Client: A leucine in a loop of my target lies against both a methionine and a tyrosine of my starting binder. The target is a DUF3297 family protein from Brevundimonas, possibly just one domain of it, and the binder is a 76-residue minibinder.

Target sequence: MSDTLPDRLSVDPSSPFHDGELLARGIGIRFKGEEKTNVEEYCISEGWVRLALGNRVDRKGKPLTVKLQGPVEAFIKAD

Starting binder: SRDARRFIIYLFAFLESGDMKYYDRMLNIFRRNDRRSVKRMIRRARRAVRRVDPSNEDSARQVFDALLYHVGYDNQ

The predicted pose of the binder on its target:
Amino acid sequence: MSDTLPDRLSVDPSSPFHDGELLARGIGIRFKGEEKTNVEEYCISEGWVRLALGNRVDRKGKPLTVKLQGPVEAFIKAD
Amino acid sequence: SRDARRFIIYLFAFLESGDMKYYDRMLNIFRRNDRRSVKRMIRRARRAVRRVDPSNEDSARQVFDALLYHVGYDNQ
Repeated sequence: MSDTLPDRLSVDPSSPFHDGELLARGIGIRFKGEEKTNVEEYCISEGWVRLALGNRVDRKGKPLTVKLQGPVEAFIKAD
Repeated sequence: SRDARRFIIYLFAFLESGDMKYYDRMLNIFRRNDRRSVKRMIRRARRAVRRVDPSNEDSARQVFDALLYHVGYDNQ
């Protein structure tokens, strides 16, 4: 079975791009060649990541984030 | 000022790398400056982004908004 990851994936359960079973497998993200651990959402075709800015939340209880443009790679962390 | 120059340097480093150490440094700058000084820094930084790397204008705006929220200067 191929470990192909979707073009876009979000950790936010309310997002249409959320996939809880896939996220449970352990997803690694590289942005401009460097692994990031604070990625809330990515899109490979559009070339961006949304990064959590610490543990602060907005008025709706969601993490403060910023979307950064650049090459994105996603992979499943295998044991 | 020294903080104004550092803010722009850290902003560009953050936009390029996504490394949170640069966001934290920007946040520390905002914490030790008053609202008026921070607004001036944002205006200068926005002009610099527009001139040097305009494709990052929206990302820079998001950084400014997040920093202002963190220090309580946005009244949210």

Consultant: That leucine is the target's L53, met by M20 and Y23 from binder helix 2. Helices 1 and 4 converge on the target's strand residue V66. All structures and outcomes here are computed predictions, untested by experiment. Each step is compared with the parent sequence, meaning the best design so far.

Client: The first step makes two substitutions in binder helix 4, Q62E and Y69K. What happens?

Consultant: Q62 rests on the target's V66 and hydrogen-bonds to its K67 backbone. Y69 lies against target D58 and L64 and bonds to the V57 backbone. The pair scores above the starting design and becomes the parent sequence. E62 keeps the glutamine's contacts and adds a salt bridge to target R50, while K69 retains only L64. The new charge pair may help, but neither substitution is tested alone.

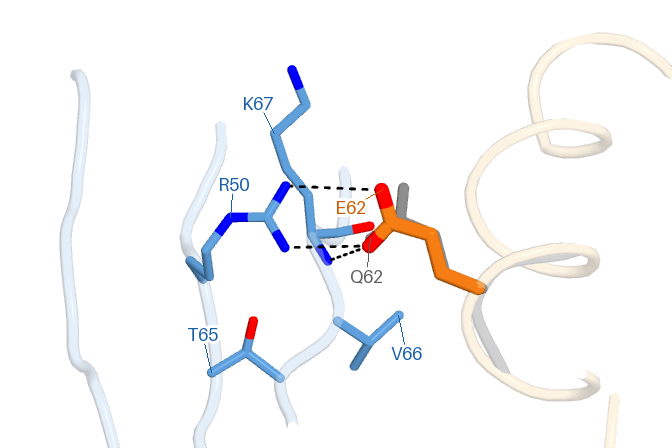
Q62E beside target R50, T65, V66 and K67, with the old side chain gray, the new one orange and target residues blue. Only one of the repeated predictions is pictured each time, with dashes for its possible hydrogen bonds; the discussion ignores those that don't recur across predictions.

Client: What about E16M with E62Y?

Consultant: E16, in helix 1, holds the target's K32 through a salt bridge and its own backbone, and E62 pairs with R50. This variant scores far below the parent sequence, and its binding position is uncertain. Two salt bridges are removed at once, so I cannot blame either alone.

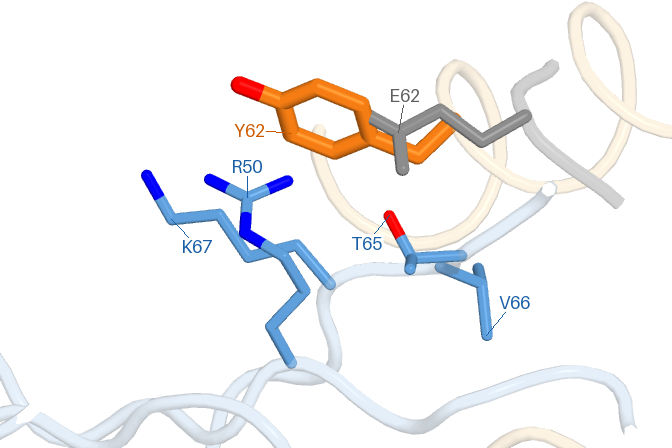
E62Y with target R50, T65, V66 and K67.

Client: And G18W, in the loop after helix 1?

Consultant: G18 only grazes the target's K36, L51 and L68. Tryptophan scores far lower, with no reliable placement on the target. The loop may need glycine's flexibility, or simply lack room for a ring.

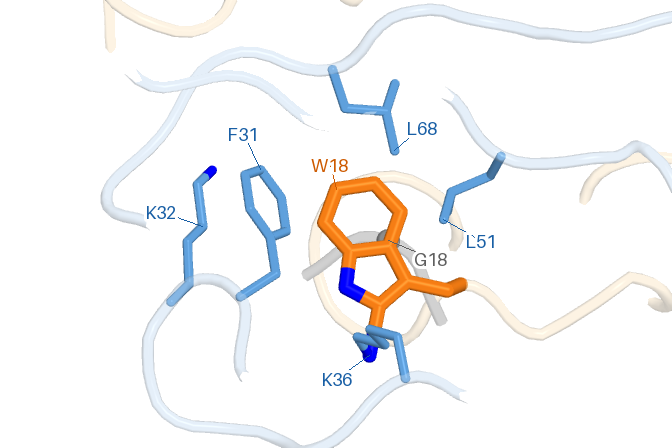
G18W near target F31, K32, K36, L51 and L68.

Client: How does E16N fare?

Consultant: It replaces the glutamate that has both a salt bridge and a backbone hydrogen bond to target K32, and it scores far below the parent sequence. N16 still bonds to K32, but the backbone bond now comes from binder L15, and binder S59 gains contacts with target L68 and Q69. That suggests an unfavorable shift in how the binder sits, despite the added contacts.

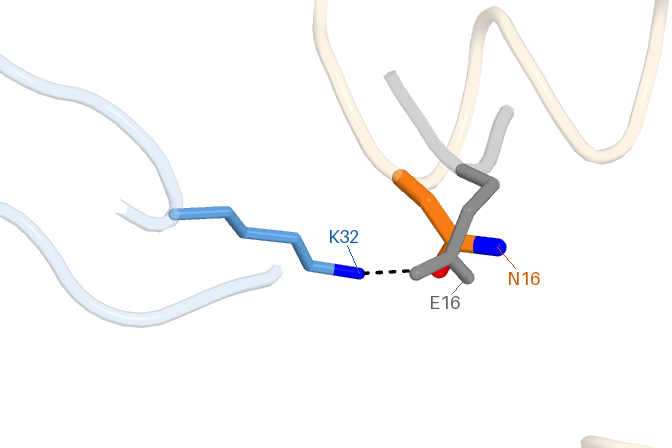
E16N beside target K32.

Client: Next comes S59W together with K69W.

Consultant: In helix 4, S59 hydrogen-bonds to the target's K67 backbone and K69 leans on its L64. The double tryptophan scores well below the parent sequence, by a wide margin. W59 spreads over target W48, K67, L68 and Q69, bonding to the last, while W69 reaches target V57, D58, R59 and L64. These extensive contacts don't explain the drop, and the two effects cannot be separated.

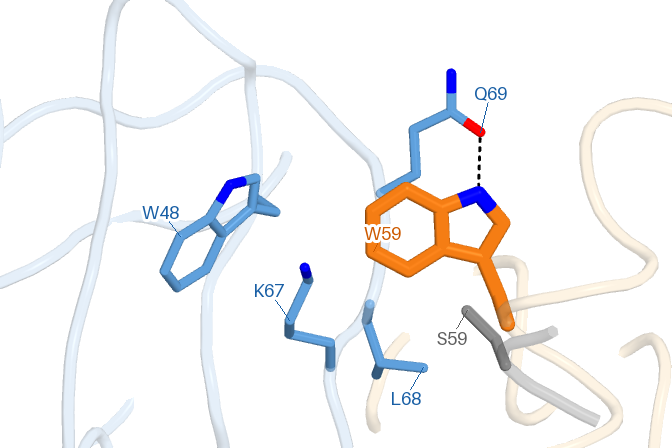
S59W with target W48, K67, L68 and Q69.

Client: What does D19Y do?

Consultant: This binder loop aspartate just brushes the target's K36. With tyrosine, the design scores far lower. Y19 finds a hydrogen bond to target E34, but binder V63 loses contact with target V66. A gain at the rim may be disturbing the packing at the center.

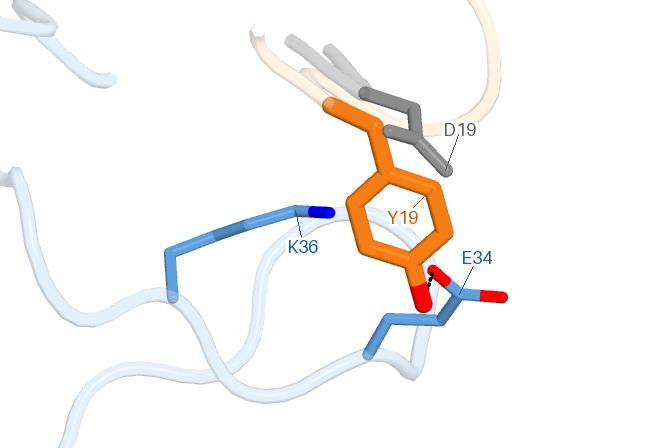
D19Y near target E34 and K36.

Client: And S59A?

Consultant: It removes the serine hydroxyl that bonds to the target's K67 backbone. Alanine scores above the parent sequence and is carried forward. A59 makes only slight contact with target V66, K67 and L68. Binder F14 moves from target L68 to L53, and binder H70 leaves target L64. Perhaps a small, helix-favoring residue lets the binder settle better, and that outweighs the lost bond.

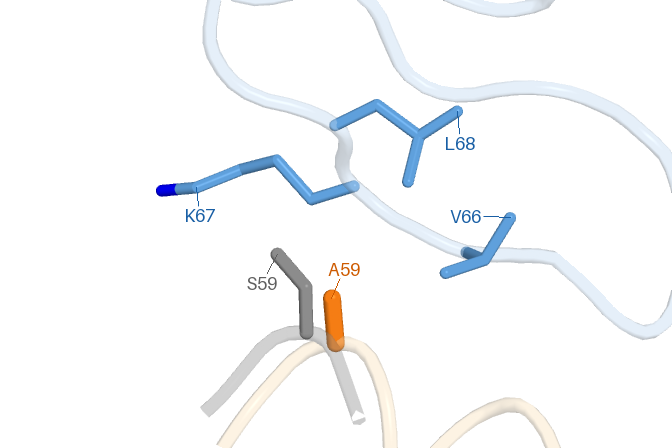
S59A with target V66, K67 and L68.

Client: Now S17E, at the end of helix 1?

Consultant: S17 bonds to the target's K36 through its backbone. The substitution scores below the parent sequence. E17 keeps that bond but forms no salt bridge with the lysine, so the charge seems to add nothing. The contacts leave the decline itself unexplained.

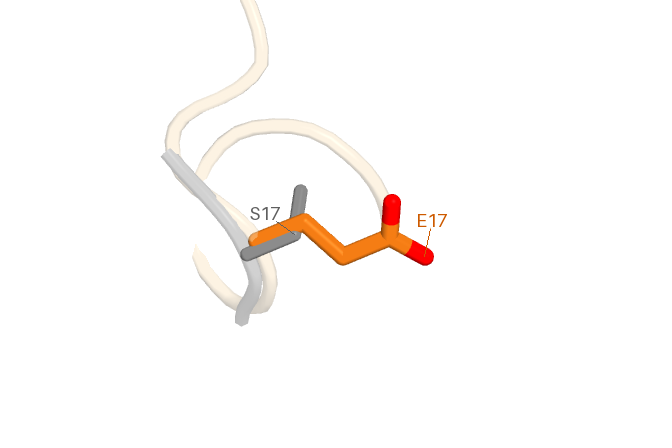
S17E, with no target residue close enough to be drawn.

Client: What about H70D, in helix 4?

Consultant: H70 lies against R56 in a target loop. Aspartate scores far below it. D70 stays against R56 and even forms a salt bridge, but the binder's R31 now comes close to that same arginine. Repulsion between them may offset the gain, and the histidine ring may fit this loop better.

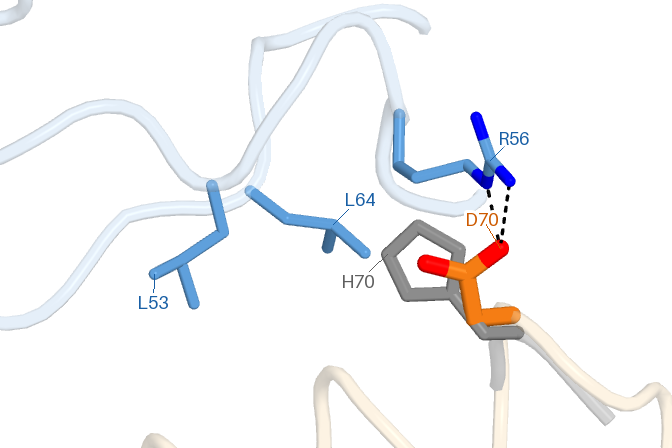
H70D with target L53, R56 and L64.

Client: How does G18Y come out?

Consultant: The glycine has only glancing contact with target K36, L51 and L68. Tyrosine scores far below the parent sequence and leaves the complex poorly defined. As with tryptophan, I infer that this loop position cannot take a large ring.

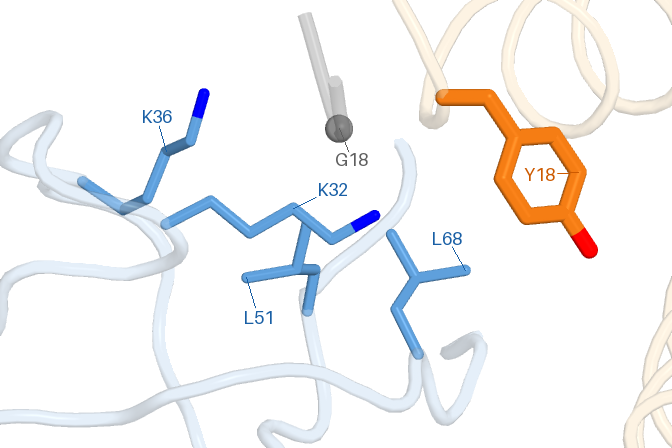
G18Y, laid onto the earlier design's pose, with target K32, K36, L51 and L68.

Client: The next step pairs Y23M with A59E.

Consultant: Y23 rests on the target's L53, and A59 skims its V66, K67 and L68. Together the substitutions score far lower, and no dependable binding arrangement emerges. Losing the ring over L53 could be responsible, as could a longer, charged side chain beside the strand.

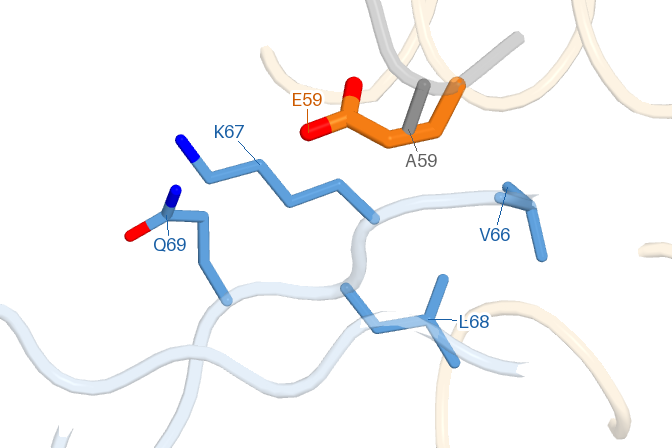
A59E with target V66, K67, L68 and Q69.

Client: And A59L alone?

Consultant: The alanine sits lightly against that same target stretch, V66 to L68. Leucine scores far below the parent sequence, again without a trustworthy placement. It is nonpolar and helix-favoring like alanine, so size is the likelier problem.

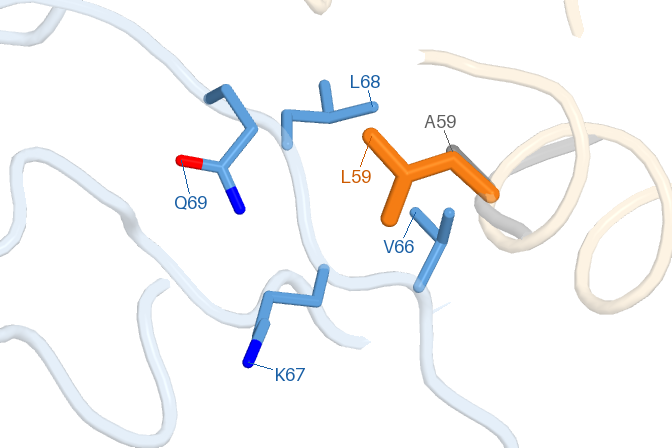
A59L, laid onto the earlier design's pose, with target V66, K67, L68 and Q69.

Client: What about A59Q?

Consultant: Here a polar side chain replaces the methyl group next to target V66, K67 and L68. It scores far below alanine. Q59 only brushes those residues and target Q69, while binder H70 regains target L64. The contacts say little, but the pattern across substitutions suggests that position 59 should stay small.

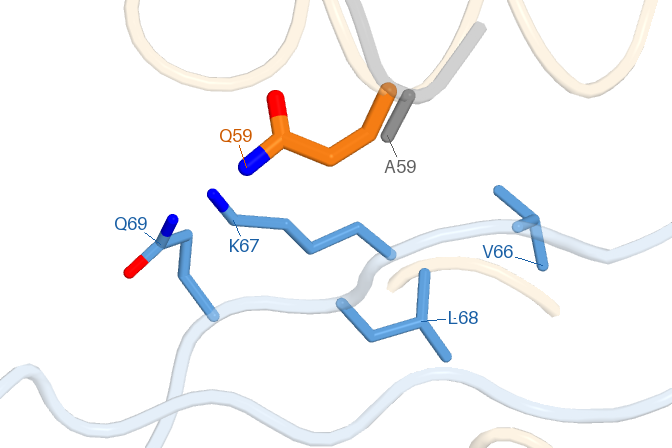
Q59 replacing alanine in A59Q, with target V66, K67, L68 and Q69.

Client: Then Y23W, in helix 2?

Consultant: The tyrosine's partner is the target's L53. Tryptophan scores above it, giving a new parent sequence. W23 covers both L53 and G54. Elsewhere, binder M20 reaches target N38, binder A66 meets L53, and binder H70 meets G54. Because glycine has no side chain, a broad ring can lie close to the loop there, which probably helps the neighbors close in.

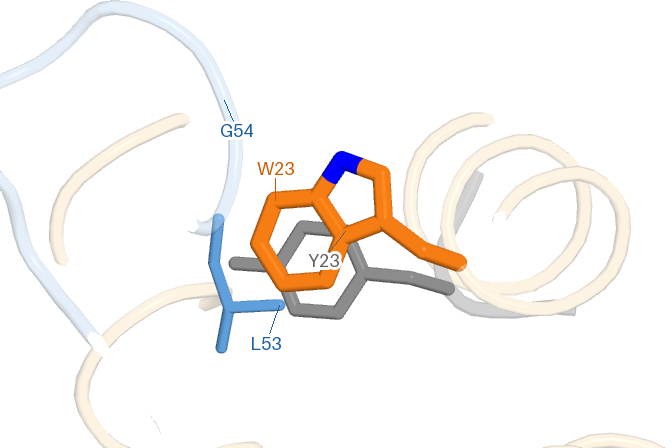
Y23W with target L53 and G54.

Client: How about V63N?

Consultant: The binder's V63, in helix 4, nestles against the target's V66. Asparagine scores far below the parent sequence, and where the binder sits becomes unclear. A polar amide probably suits this nonpolar contact poorly, since it sheds water without an obvious bonding partner.

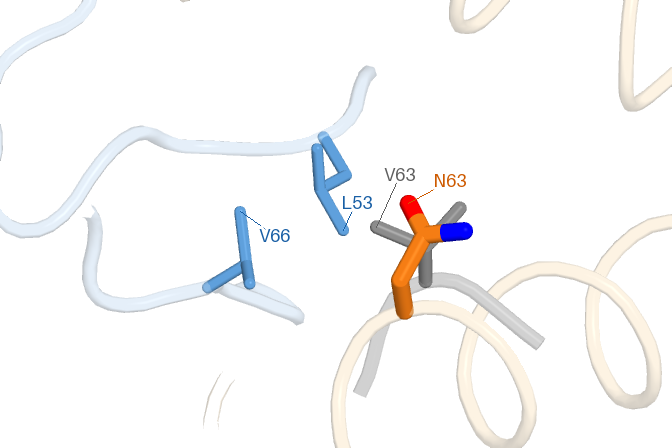
V63N with target L53 and V66.

Client: What happens with E16Y?

Consultant: E16 has its salt bridge and backbone hydrogen bond to target K32. Tyrosine scores about level with it, and the parent sequence stays. Y16 keeps the backbone bond without the salt bridge. Since asparagine loses that backbone bond and fares much worse, backbone position may matter more here than charge.

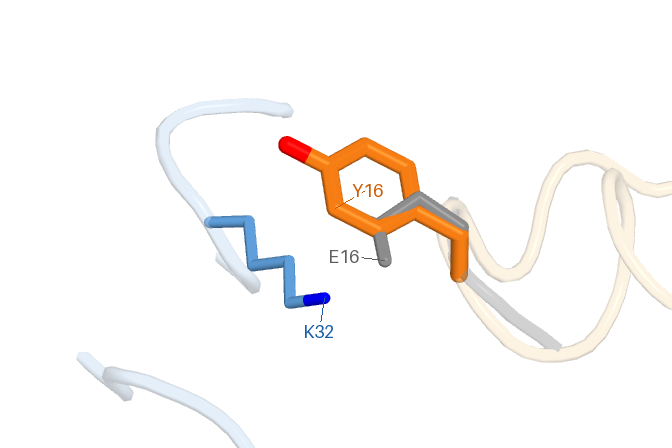
E16Y beside target K32.

Client: And H70S?

Consultant: In the current parent sequence, H70 lies against target G54 and R56 and hydrogen-bonds to the backbone of N55 and R56. Serine scores far lower. S70 merely grazes target L64, and three other binder contacts go: M20 with N38, W23 with G54, and A66 with L53. Together with the aspartate result, this suggests the histidine holds the target loop in a way shorter side chains cannot.

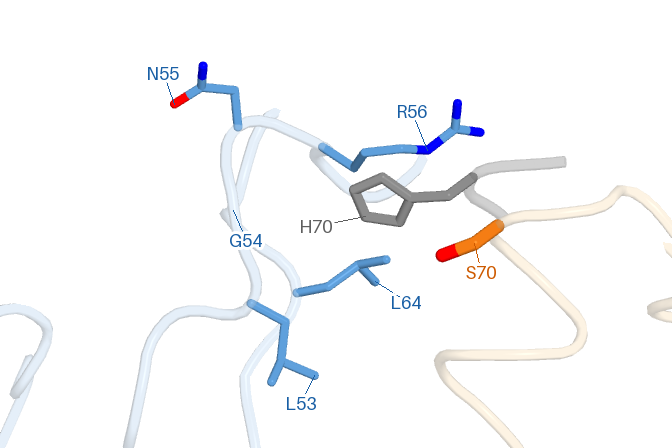
H70S with target L53, G54, N55, R56 and L64.

Client: What of F14K with L15I, both in helix 1?

Consultant: F14 presses against the target's L53 and V66, whereas L15 hardly reaches its L68. The pair scores far below the parent sequence, with no convincing docked position. A charge between two nonpolar target residues is a plausible cause, though the isoleucine may contribute.

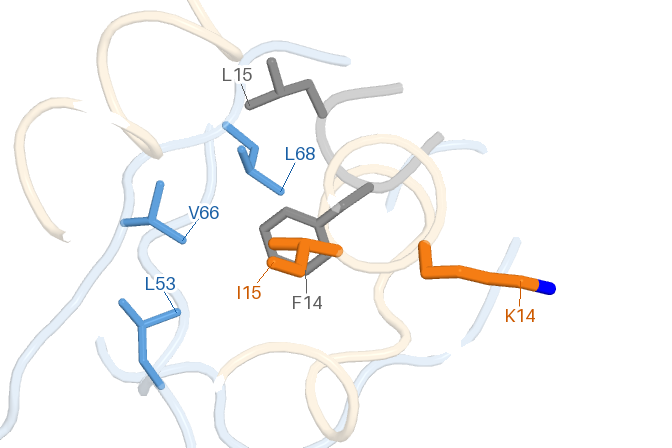
F14K and L15I with target L53, V66 and L68.

Client: And F14M with K69E?

Consultant: F14 spans target L53 and V66, and binder K69 rests on target L64. This variant scores far lower than the parent sequence. M14 makes only faint contact with L53, V66 and L68, E69 sits near the like-charged target D58, and binder M20 loses target N38. Looser packing and repulsion could both contribute.

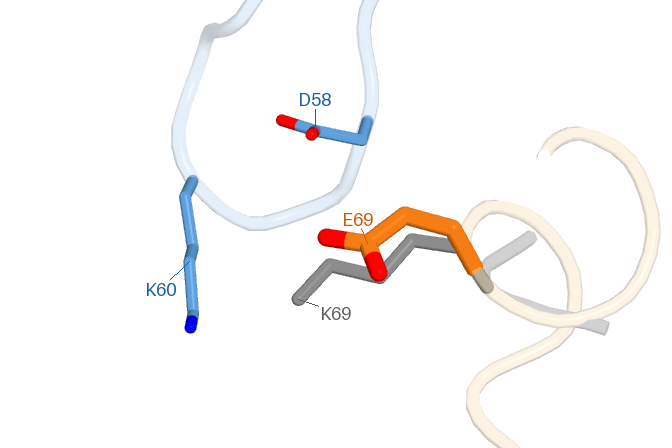
K69E with target D58 and K60, the old binder laid onto the new pose.

Client: Which design is best overall?

Consultant: The one carrying Q62E, Y69K, S59A and Y23W. It scores far above the start, and its interface is predicted with confidence.

Final binder: SRDARRFIIYLFAFLESGDMKYWDRMLNIFRRNDRRSVKRMIRRARRAVRRVDPSNEDAAREVFDALLKHVGYDNQ

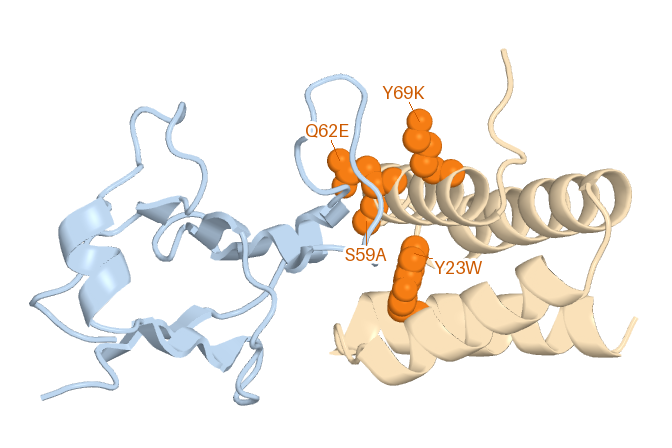
The whole final complex, with the target pale blue, the binder pale orange and side chains that differ from the start as orange spheres.

Client: So what does this target want from a binder?

Consultant: The predictions favor nonpolar cover for the target's L53 and V66. The binder supplies it with F14 across both, V63 on V66, and M20, A66 and a broad W23 ring around L53. They also favor histidine at binder position 70, bonding to the target loop's backbone, alanine at 59, and glycine over large rings at 18.

At the rim, the favored design has E62 pairing with target R50 and K69 against target L64, though those two are only supported as a pair. Binder positions 16 and 17 offer backbone bonds to target K32 and K36, and 16 accepts glutamate or tyrosine.

The predictions argue against bulk at 18, 19 or 59, asparagine at 16 or 63, glutamate at 17 and short side chains at 70. Less certainly, they argue against replacing F14 or placing an acid near the target's D58. An extra hydrogen bond or salt bridge is not expected to help if it unsettles the central packing.